# Redesigning a minibinder against a bacterial uracil-DNA glycosylase-like protein

The binder covered a largely helical surface of a bacterial uracil-DNA glycosylase-like domain-containing protein, where a patch of aromatic and aliphatic side chains lay between charged groups. The binder had 87 residues and three helices. All structures and outcomes described here were computed, with the predicted interface as the basis for comparison, and none was measured.

Target sequence: MQQDFDTLTRQMRACRLCNDLPLGPNPIFQLDERAKILIVGQAPGRITHLKNRPFDDPSGDRLRGWLGIEKSAFYGDPRIGIFPMGLCFPGSGPSGDKPPPDICAMTWREKTMRALKHVELTLVLGAYAIAWHLPHLSRQSVVQAVRHASDGEDRMFVLPHPSPRNNRWLKQNPWFEADVVPRIRQNVRRSLREAEGR

Starting binder: QLSPRQRRIRRAMKILFDKIEALRNERYKDILAYMADTGAGDDFGSDNELSDDELAALGYMTKKEIDEKYRLMKRYERLLDYLEAQE

The two are predicted to dock like this:
Amino acid sequence: MQQDFDTLTRQMRACRLCNDLPLGPNPIFQLDERAKILIVGQAPGRITHLKNRPFDDPSGDRLRGWLGIEKSAFYGDPRIGIFPMGLCFPGSGPSGDKPPPDICAMTWREKTMRALKHVELTLVLGAYAIAWHLPHLSRQSVVQAVRHASDGEDRMFVLPHPSPRNNRWLKQNPWFEADVVPRIRQNVRRSLREAEGR
Amino acid sequence: QLSPRQRRIRRAMKILFDKIEALRNERYKDILAYMADTGAGDDFGSDNELSDDELAALGYMTKKEIDEKYRLMKRYERLLDYLEAQE
């Protein structure tokens, strides 16, 4: 079992399916078989590609604040997984990073999700992650997707991207930090306390 | 050692896994095409939602089809979970 998961993650880290990446393949994710909390982003950005550590930026600072998780635990606790829709930096376009290549999720995501048998909480960031994980919400606005996921699914939350670019959205939607973030924190604490076996 | 029962269970699990993967990939590719064609991926969706008639006319999966295939996939996932527990 552990060897099967280790083989899968080794194969993902060795992936070279995408031959048009501007900085070459560099699969970036944080996964352990023990993962209880899974964070699904779009793909590594250019800086993440160079640092080789996801969310080591202002977006990560905000995300960790929303989750109530210290930086050392975020990277050190095997119960916290980070599994973006595209594992490699896809390159930049005129309006931001290019979309994650569809072949990446189509190759790896179903079998990896199957192998992550302990995931209790999935945090979904953005439209590409919604398309795979919550397809019934895929044609909704950001406001509606965040509301509907947090209302209906115990195991799934949709979050606005934690980027400083979304400061206006957060000001216009104070209900997110007032009402949704506390529920997310409660679920995070629940998942991290259950492993203590008391 | 795999018993004849265990071999049957693994074969059934493989079939279910392949059905789940096919349903998910079919929807994923359609939704990505929608986002690429409309720009919805850049905006996390749009304020103007297309009707099922409009989606069908443009050649995309309707919201009803997405929901039906999602529910079917969830049924297969529950059966797969059951078979994994039998192994």

The binder's first helix ran from the target's E110 and R114 across M106, W132, A131 and Y128. Its third helix met target P135, H136, R114 and K117, while its second helix and loops lay near target R139 and V142. Each round was compared with the parent sequence, the best design up to that point.

## Round 1: Y34M

Y34M in the binder was expected to lower affinity for the target sharply. Y34, in the first helix, had rested against target R139, and the variant could not be placed on the target with confidence. An aromatic ring offers arginine a broad, flat surface, which a flexible methionine may have failed to replace. The change was dropped.

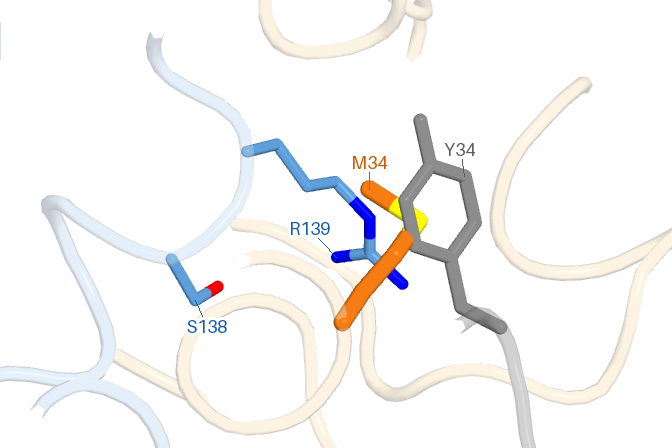
Y34M laid onto the parent's pose near target S138 and R139, with the old side chain in gray, the new one in orange and target residues in blue. Each close-up shows one of several predicted models, with close polar atoms joined by dashes; the discussion ignores those that don't recur across predictions.

## Round 2: E21S

The short version for E21S: likely much worse binding. E21, also in the first helix, had lain against target E110, and no reliable pose emerged with serine. A contact between glutamates hardly explains such a loss. Serine is shorter and a poorer helix former, so either lost packing or a less stable helix could have contributed. E21 stayed.

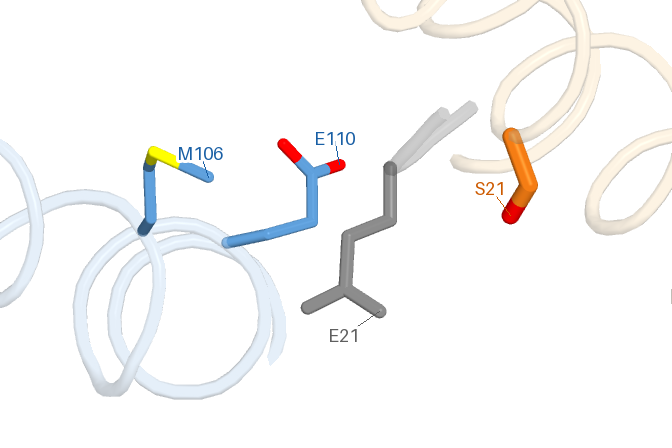
E21S laid onto the parent's pose, beside target M106 and E110.

## Round 3: R24N

With R24N applied to the binder, predicted binding fell steeply. From the first helix, R24 had formed a salt bridge with target E110, lain against W132 and hydrogen-bonded to that tryptophan's backbone. The variant had no dependable pose, probably because asparagine has neither the charge nor the reach to link those residues. Arginine was retained.

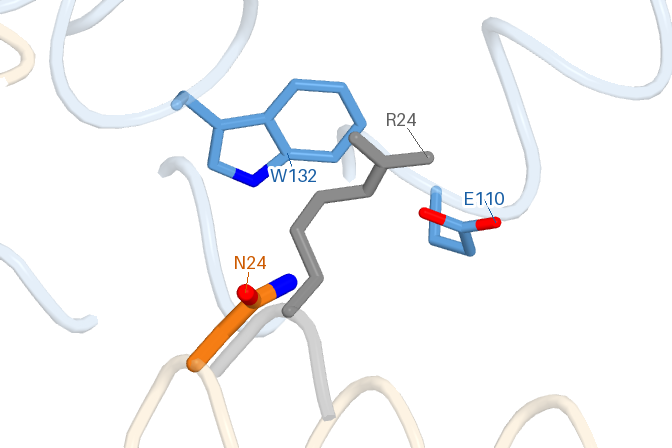
R24N laid onto the parent's pose, with target E110 and W132.

## Round 4: L55M and D81N

Together, L55M and D81N were expected to weaken binding greatly. L55 in the second helix had contacted target R139, and D81 in the third had formed a salt bridge with target R114. The variant's placement was uncertain. Neutralizing the aspartate is a plausible cause, but neither change was tested alone, and both were discarded.

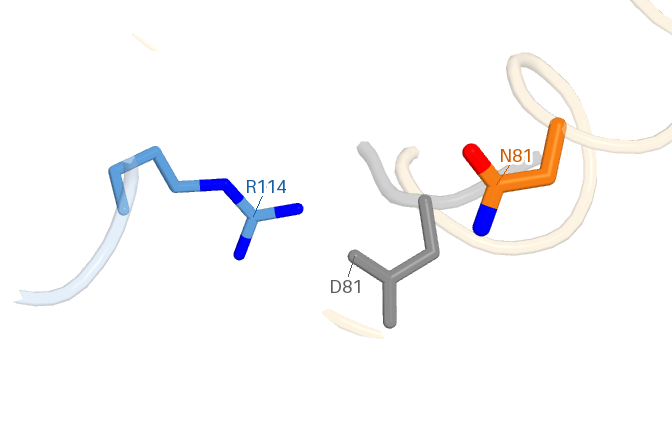
D81N laid onto the parent's pose, next to target R114.

## Round 5: Y28I and Y34R

For Y28I with Y34R, the forecast was far worse binding. Y28 had sat in the middle of the first helix's footprint, among target M85, D102, A105, A131 and W132, while Y34 had met target R139. No trustworthy complex was obtained. Isoleucine would probably fill less of the space around Y28, and arginine at 34 would bring like charges together. Either could have been responsible, and neither was kept.

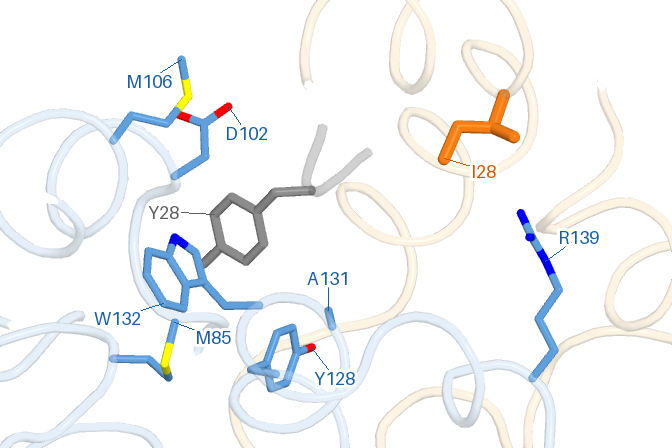
Y28I laid onto the parent's pose, among target residues including M85, D102, A131 and W132.

## Round 6: L80K

When L80K was applied, computed binding went down a long way. L80 in the third helix had leaned on target R114, and the lysine variant found no convincing pose. Leucine can cover an arginine's aliphatic stem, whereas lysine would put a positive charge beside it, which may explain the loss. The starting design remained the parent sequence.

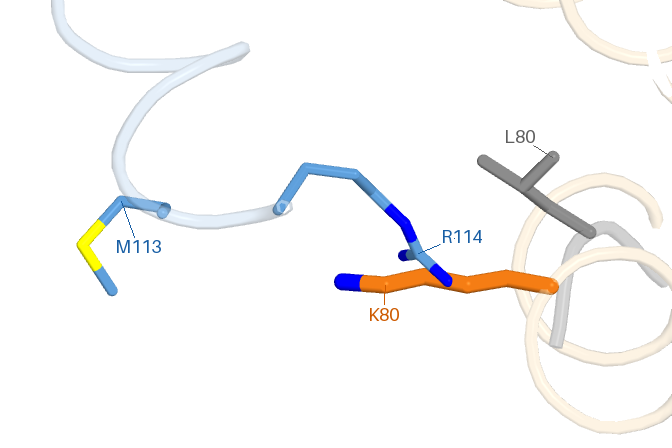
L80K laid onto the parent's pose, near target M113 and R114.

## Round 7: L58R

L58R was expected to raise affinity for the target. Neither leucine nor arginine at this second-helix position made a consistent target contact. Elsewhere, binder N25 gained a hydrogen bond to the backbone of target M106 and R24 settled against target E110, while Y70 lost touch with target P135. Any benefit was presumably indirect, since the contacts did not show how it arose. This variant became the parent sequence.

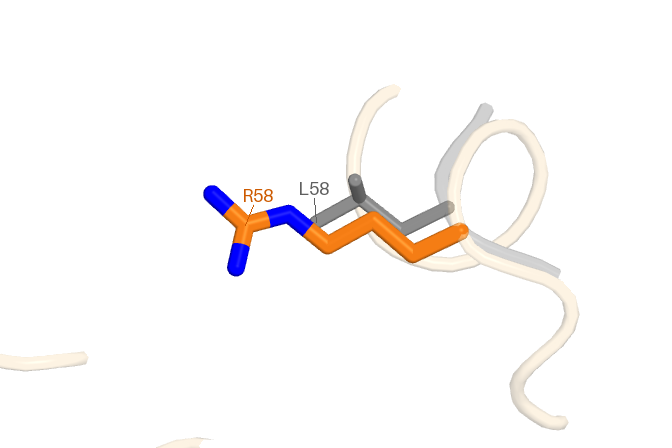
L58R, with no target residue close enough to be drawn.

## Round 8: F44Q

The short version for F44Q: likely no change in binding. In the parent sequence, this loop phenylalanine had touched target V142. Glutamine only grazed target N166, while binder E49 came to rest against target R139. The loop apparently could give up a hydrophobic contact at little cost, or compensate for it. F44 was left in place.

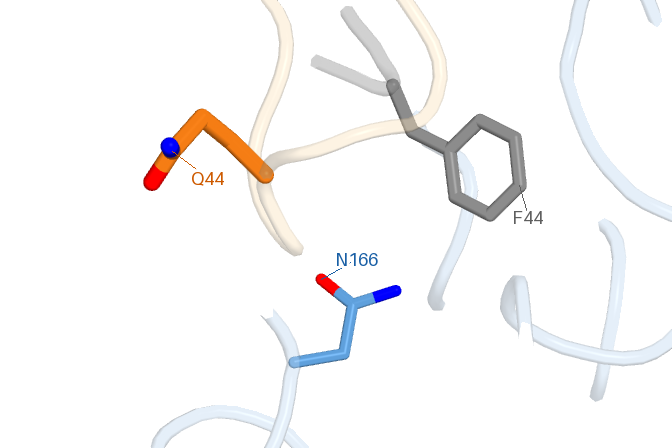
F44Q near target N166, with the old binder laid onto the new pose.

## Round 9: D42Q

With D42Q applied, predicted binding stayed flat. The aspartate, in the same loop, had only brushed target R165, and glutamine made a similarly faint contact with target S95. Binder Y70 regained its contact with target P135. A charge so loosely engaged probably contributed little, and the change was not adopted.

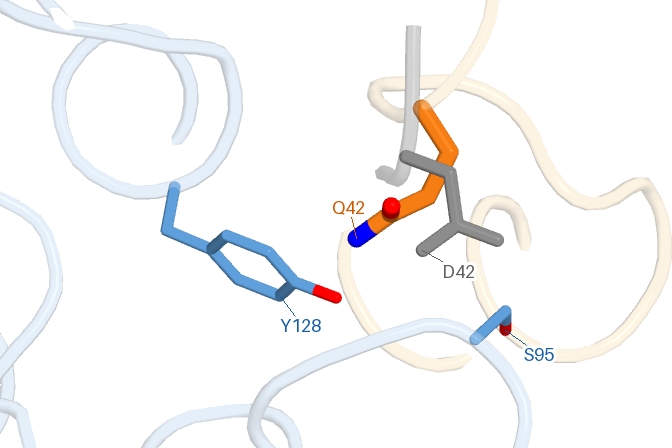
D42Q, with target S95 and Y128.

## Round 10: N25Q and R27M

N25Q and R27M, both in the first helix, were together expected to strengthen binding. Q25 preserved the asparagine's packing and backbone hydrogen bond with target M106, and its longer side chain also reached target W132. M27 stayed against target P135, a suitably nonpolar partner, but gave up the arginine's hydrogen bond to the W132 backbone.

Binder R24 now made a hydrogen bond to that backbone, though it lost some packing against target E110, and I66 gained contact with target H136 and R139. A better fit around W132 is a reasonable inference, but the credit cannot be divided between the changes. Both joined L58R in the parent sequence.

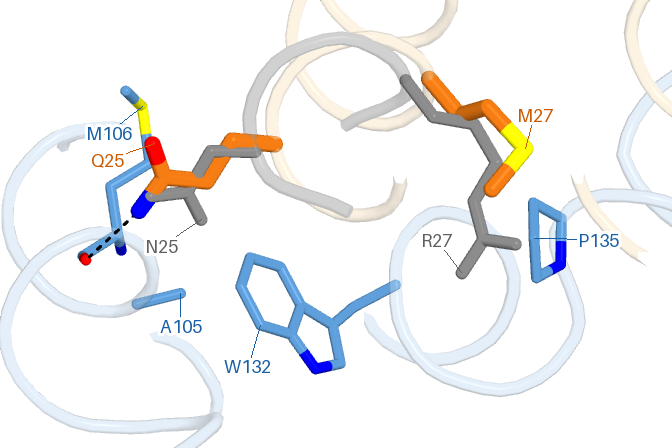
N25Q and R27M, with target A105, M106, W132 and P135.

## Round 11: L32F and K74R

For L32F with K74R, the prediction was essentially unchanged binding. In the first helix, F32 kept the leucine's contacts with target D102 and Y128 and extended to P100. In the third, R74 lost the lysine's salt bridge to target D154, and I66 slipped away from target H136. Gains and losses may have cancelled, or all may have been minor. Neither change went forward.

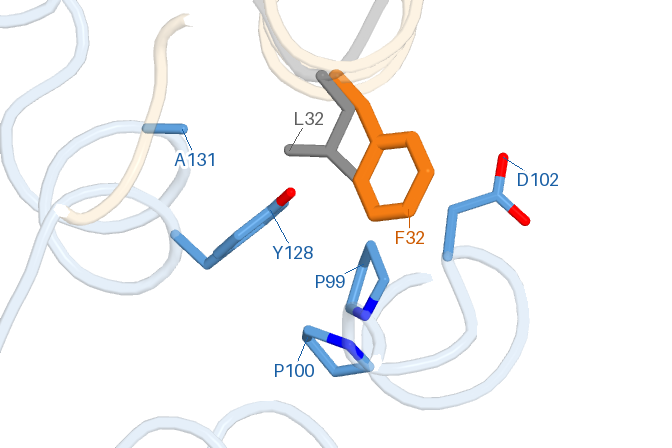
L32F, with target P99, P100, D102, Y128 and A131.

## Round 12: M61F

When M61F was applied, modelled binding held level. M61, in a loop, had hydrogen-bonded through its backbone to target R139. Phenylalanine only skimmed that arginine, and binder I66 lost contact with it too. These interactions seemed dispensable, perhaps because other binder residues also surrounded R139. The parent sequence kept methionine.

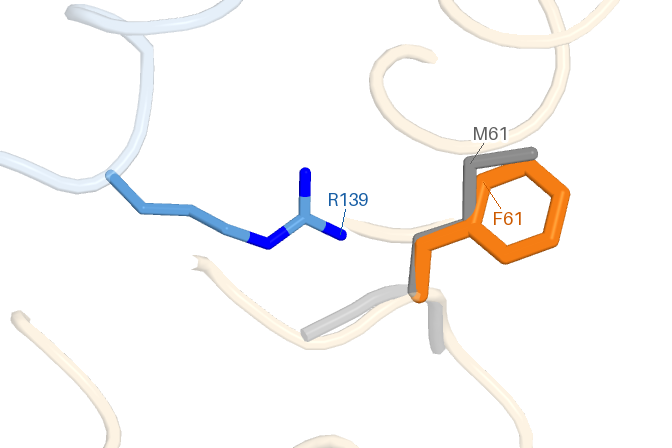
M61F, beside target R139.

## Round 13: F44Y and E49W

The loop changes F44Y and E49W were expected to leave affinity intact. In this parent sequence, F44 lay among target V142, P160, N166 and W169. Tyrosine kept those neighbours and added a hydrogen bond to the backbone of target H161. W49 spread from the glutamate's partner, target Q140, onto R139 and S141, while binder I66 lost target H136. The extra contacts brought no predicted advantage, and the pair was set aside.

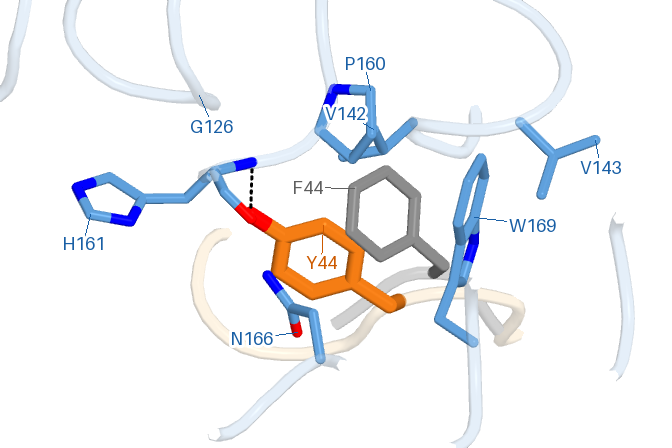
F44Y, among target residues including V142, P160, H161, N166 and W169.

## Round 14: E49Q and E77A

The short version for E49Q with E77A: likely the same binding. Q49 in the loop touched target Q140 just as glutamate had. In the third helix, alanine removed a negative charge close to target E110 and made only marginal contact with R114. Relieving that repulsion might have helped, but the pair showed no benefit and was not retained.

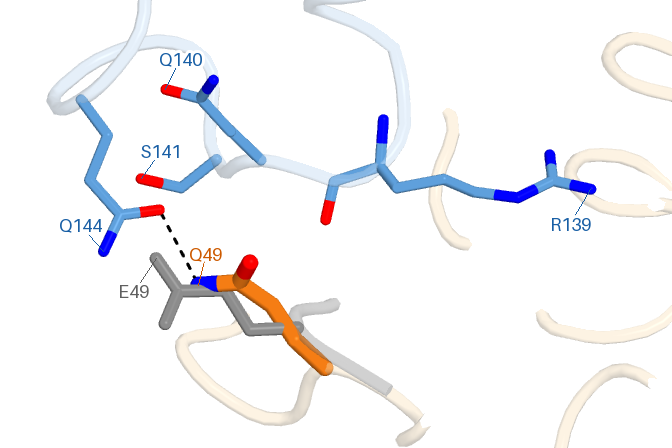
E49Q, with target R139, Q140, S141 and Q144.

## Round 15: I31V and L55Y

With I31V and L55Y applied, computed binding was about the same. The smaller V31 in the first helix kept target A131 and S138 but lost P135, while Y55 in the second touched target R139 as leucine had. Binder F44 gained target V146 and L159, and Y34 lost R139. That last loss cautions against blaming the result for Y34M on this contact alone. The parent sequence was unchanged.

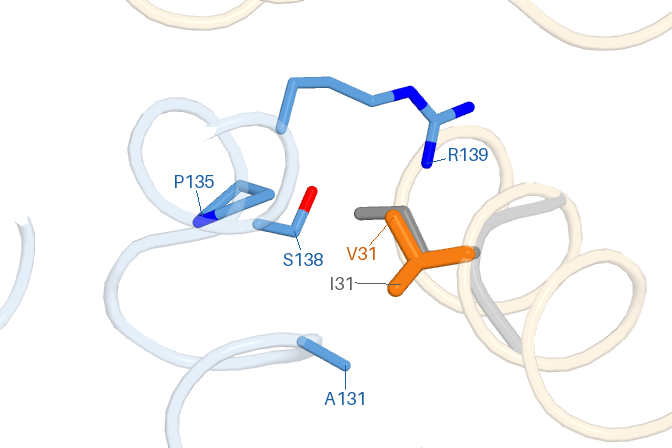
I31V, with target A131, P135, S138 and R139.

## Round 16: F44Y and N48Q

F44Y with N48Q was expected to leave affinity much as it was. Y44 again hydrogen-bonded to the backbone of target H161, keeping V142, N166 and W169 but exchanging contact with P160 for H161. In the same loop, Q48 lost the asparagine's faint contact with target R139, and binder I66 again left target H136. The new hydrogen bond apparently offered no net gain in either pairing, and neither change was kept.

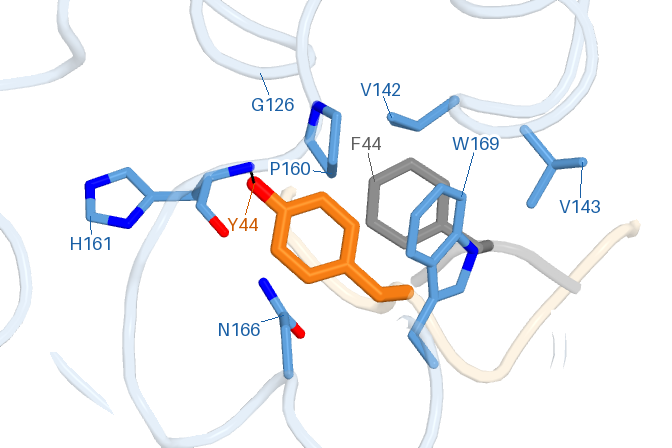
F44Y, with target V142, V143, P160, H161, N166 and W169 among the residues shown.

## The resulting design

The best design came from round 10 and carried N25Q, R27M and L58R. It was predicted to bind far better than the starting design, with a confidently modelled interface.

Final binder: QLSPRQRRIRRAMKILFDKIEALRQEMYKDILAYMADTGAGDDFGSDNELSDDELAARGYMTKKEIDEKYRLMKRYERLLDYLEAQE

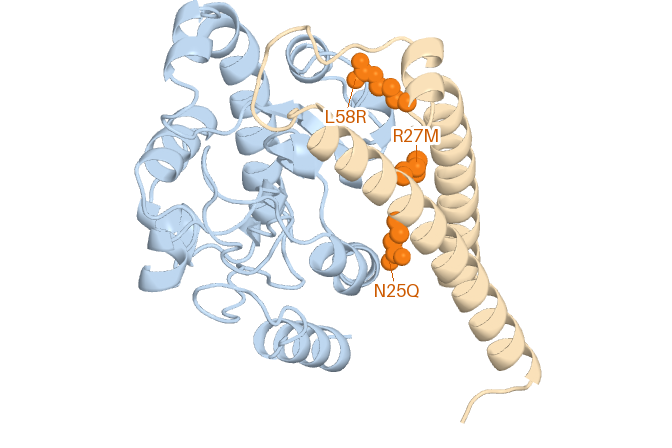
The final complex, with the target in pale blue, the binder in pale orange and side chains that differ from the start as orange spheres.

## What the target wanted

The predictions favored a first helix fitted closely around target M106, E110 and W132. At binder position 24 they favored arginine, long and charged enough to link E110 with the W132 backbone. Glutamine at 25 and methionine at 27 were favored as a pair. Tyrosine at 34 and glutamate at 21 were worth preserving, as was probably the large ring at 28, although it was never changed alone.

Opposite target R114, the preferred designs kept nonpolar L80 beside acidic D81 and E84, with direct evidence only for L80. Arginine at 58 was favored despite lying off the interface. Loop positions 42, 44, 48, 49 and 61 tolerated substitution, but added contacts there brought no predicted gain.

The changes to avoid, on these predictions, were shortening the side chains at 21 or 24, removing the ring at 34 and placing a positive charge at 80. All were tested only in the starting design, and the variants lacked reliable poses, so the reasons remain inferences.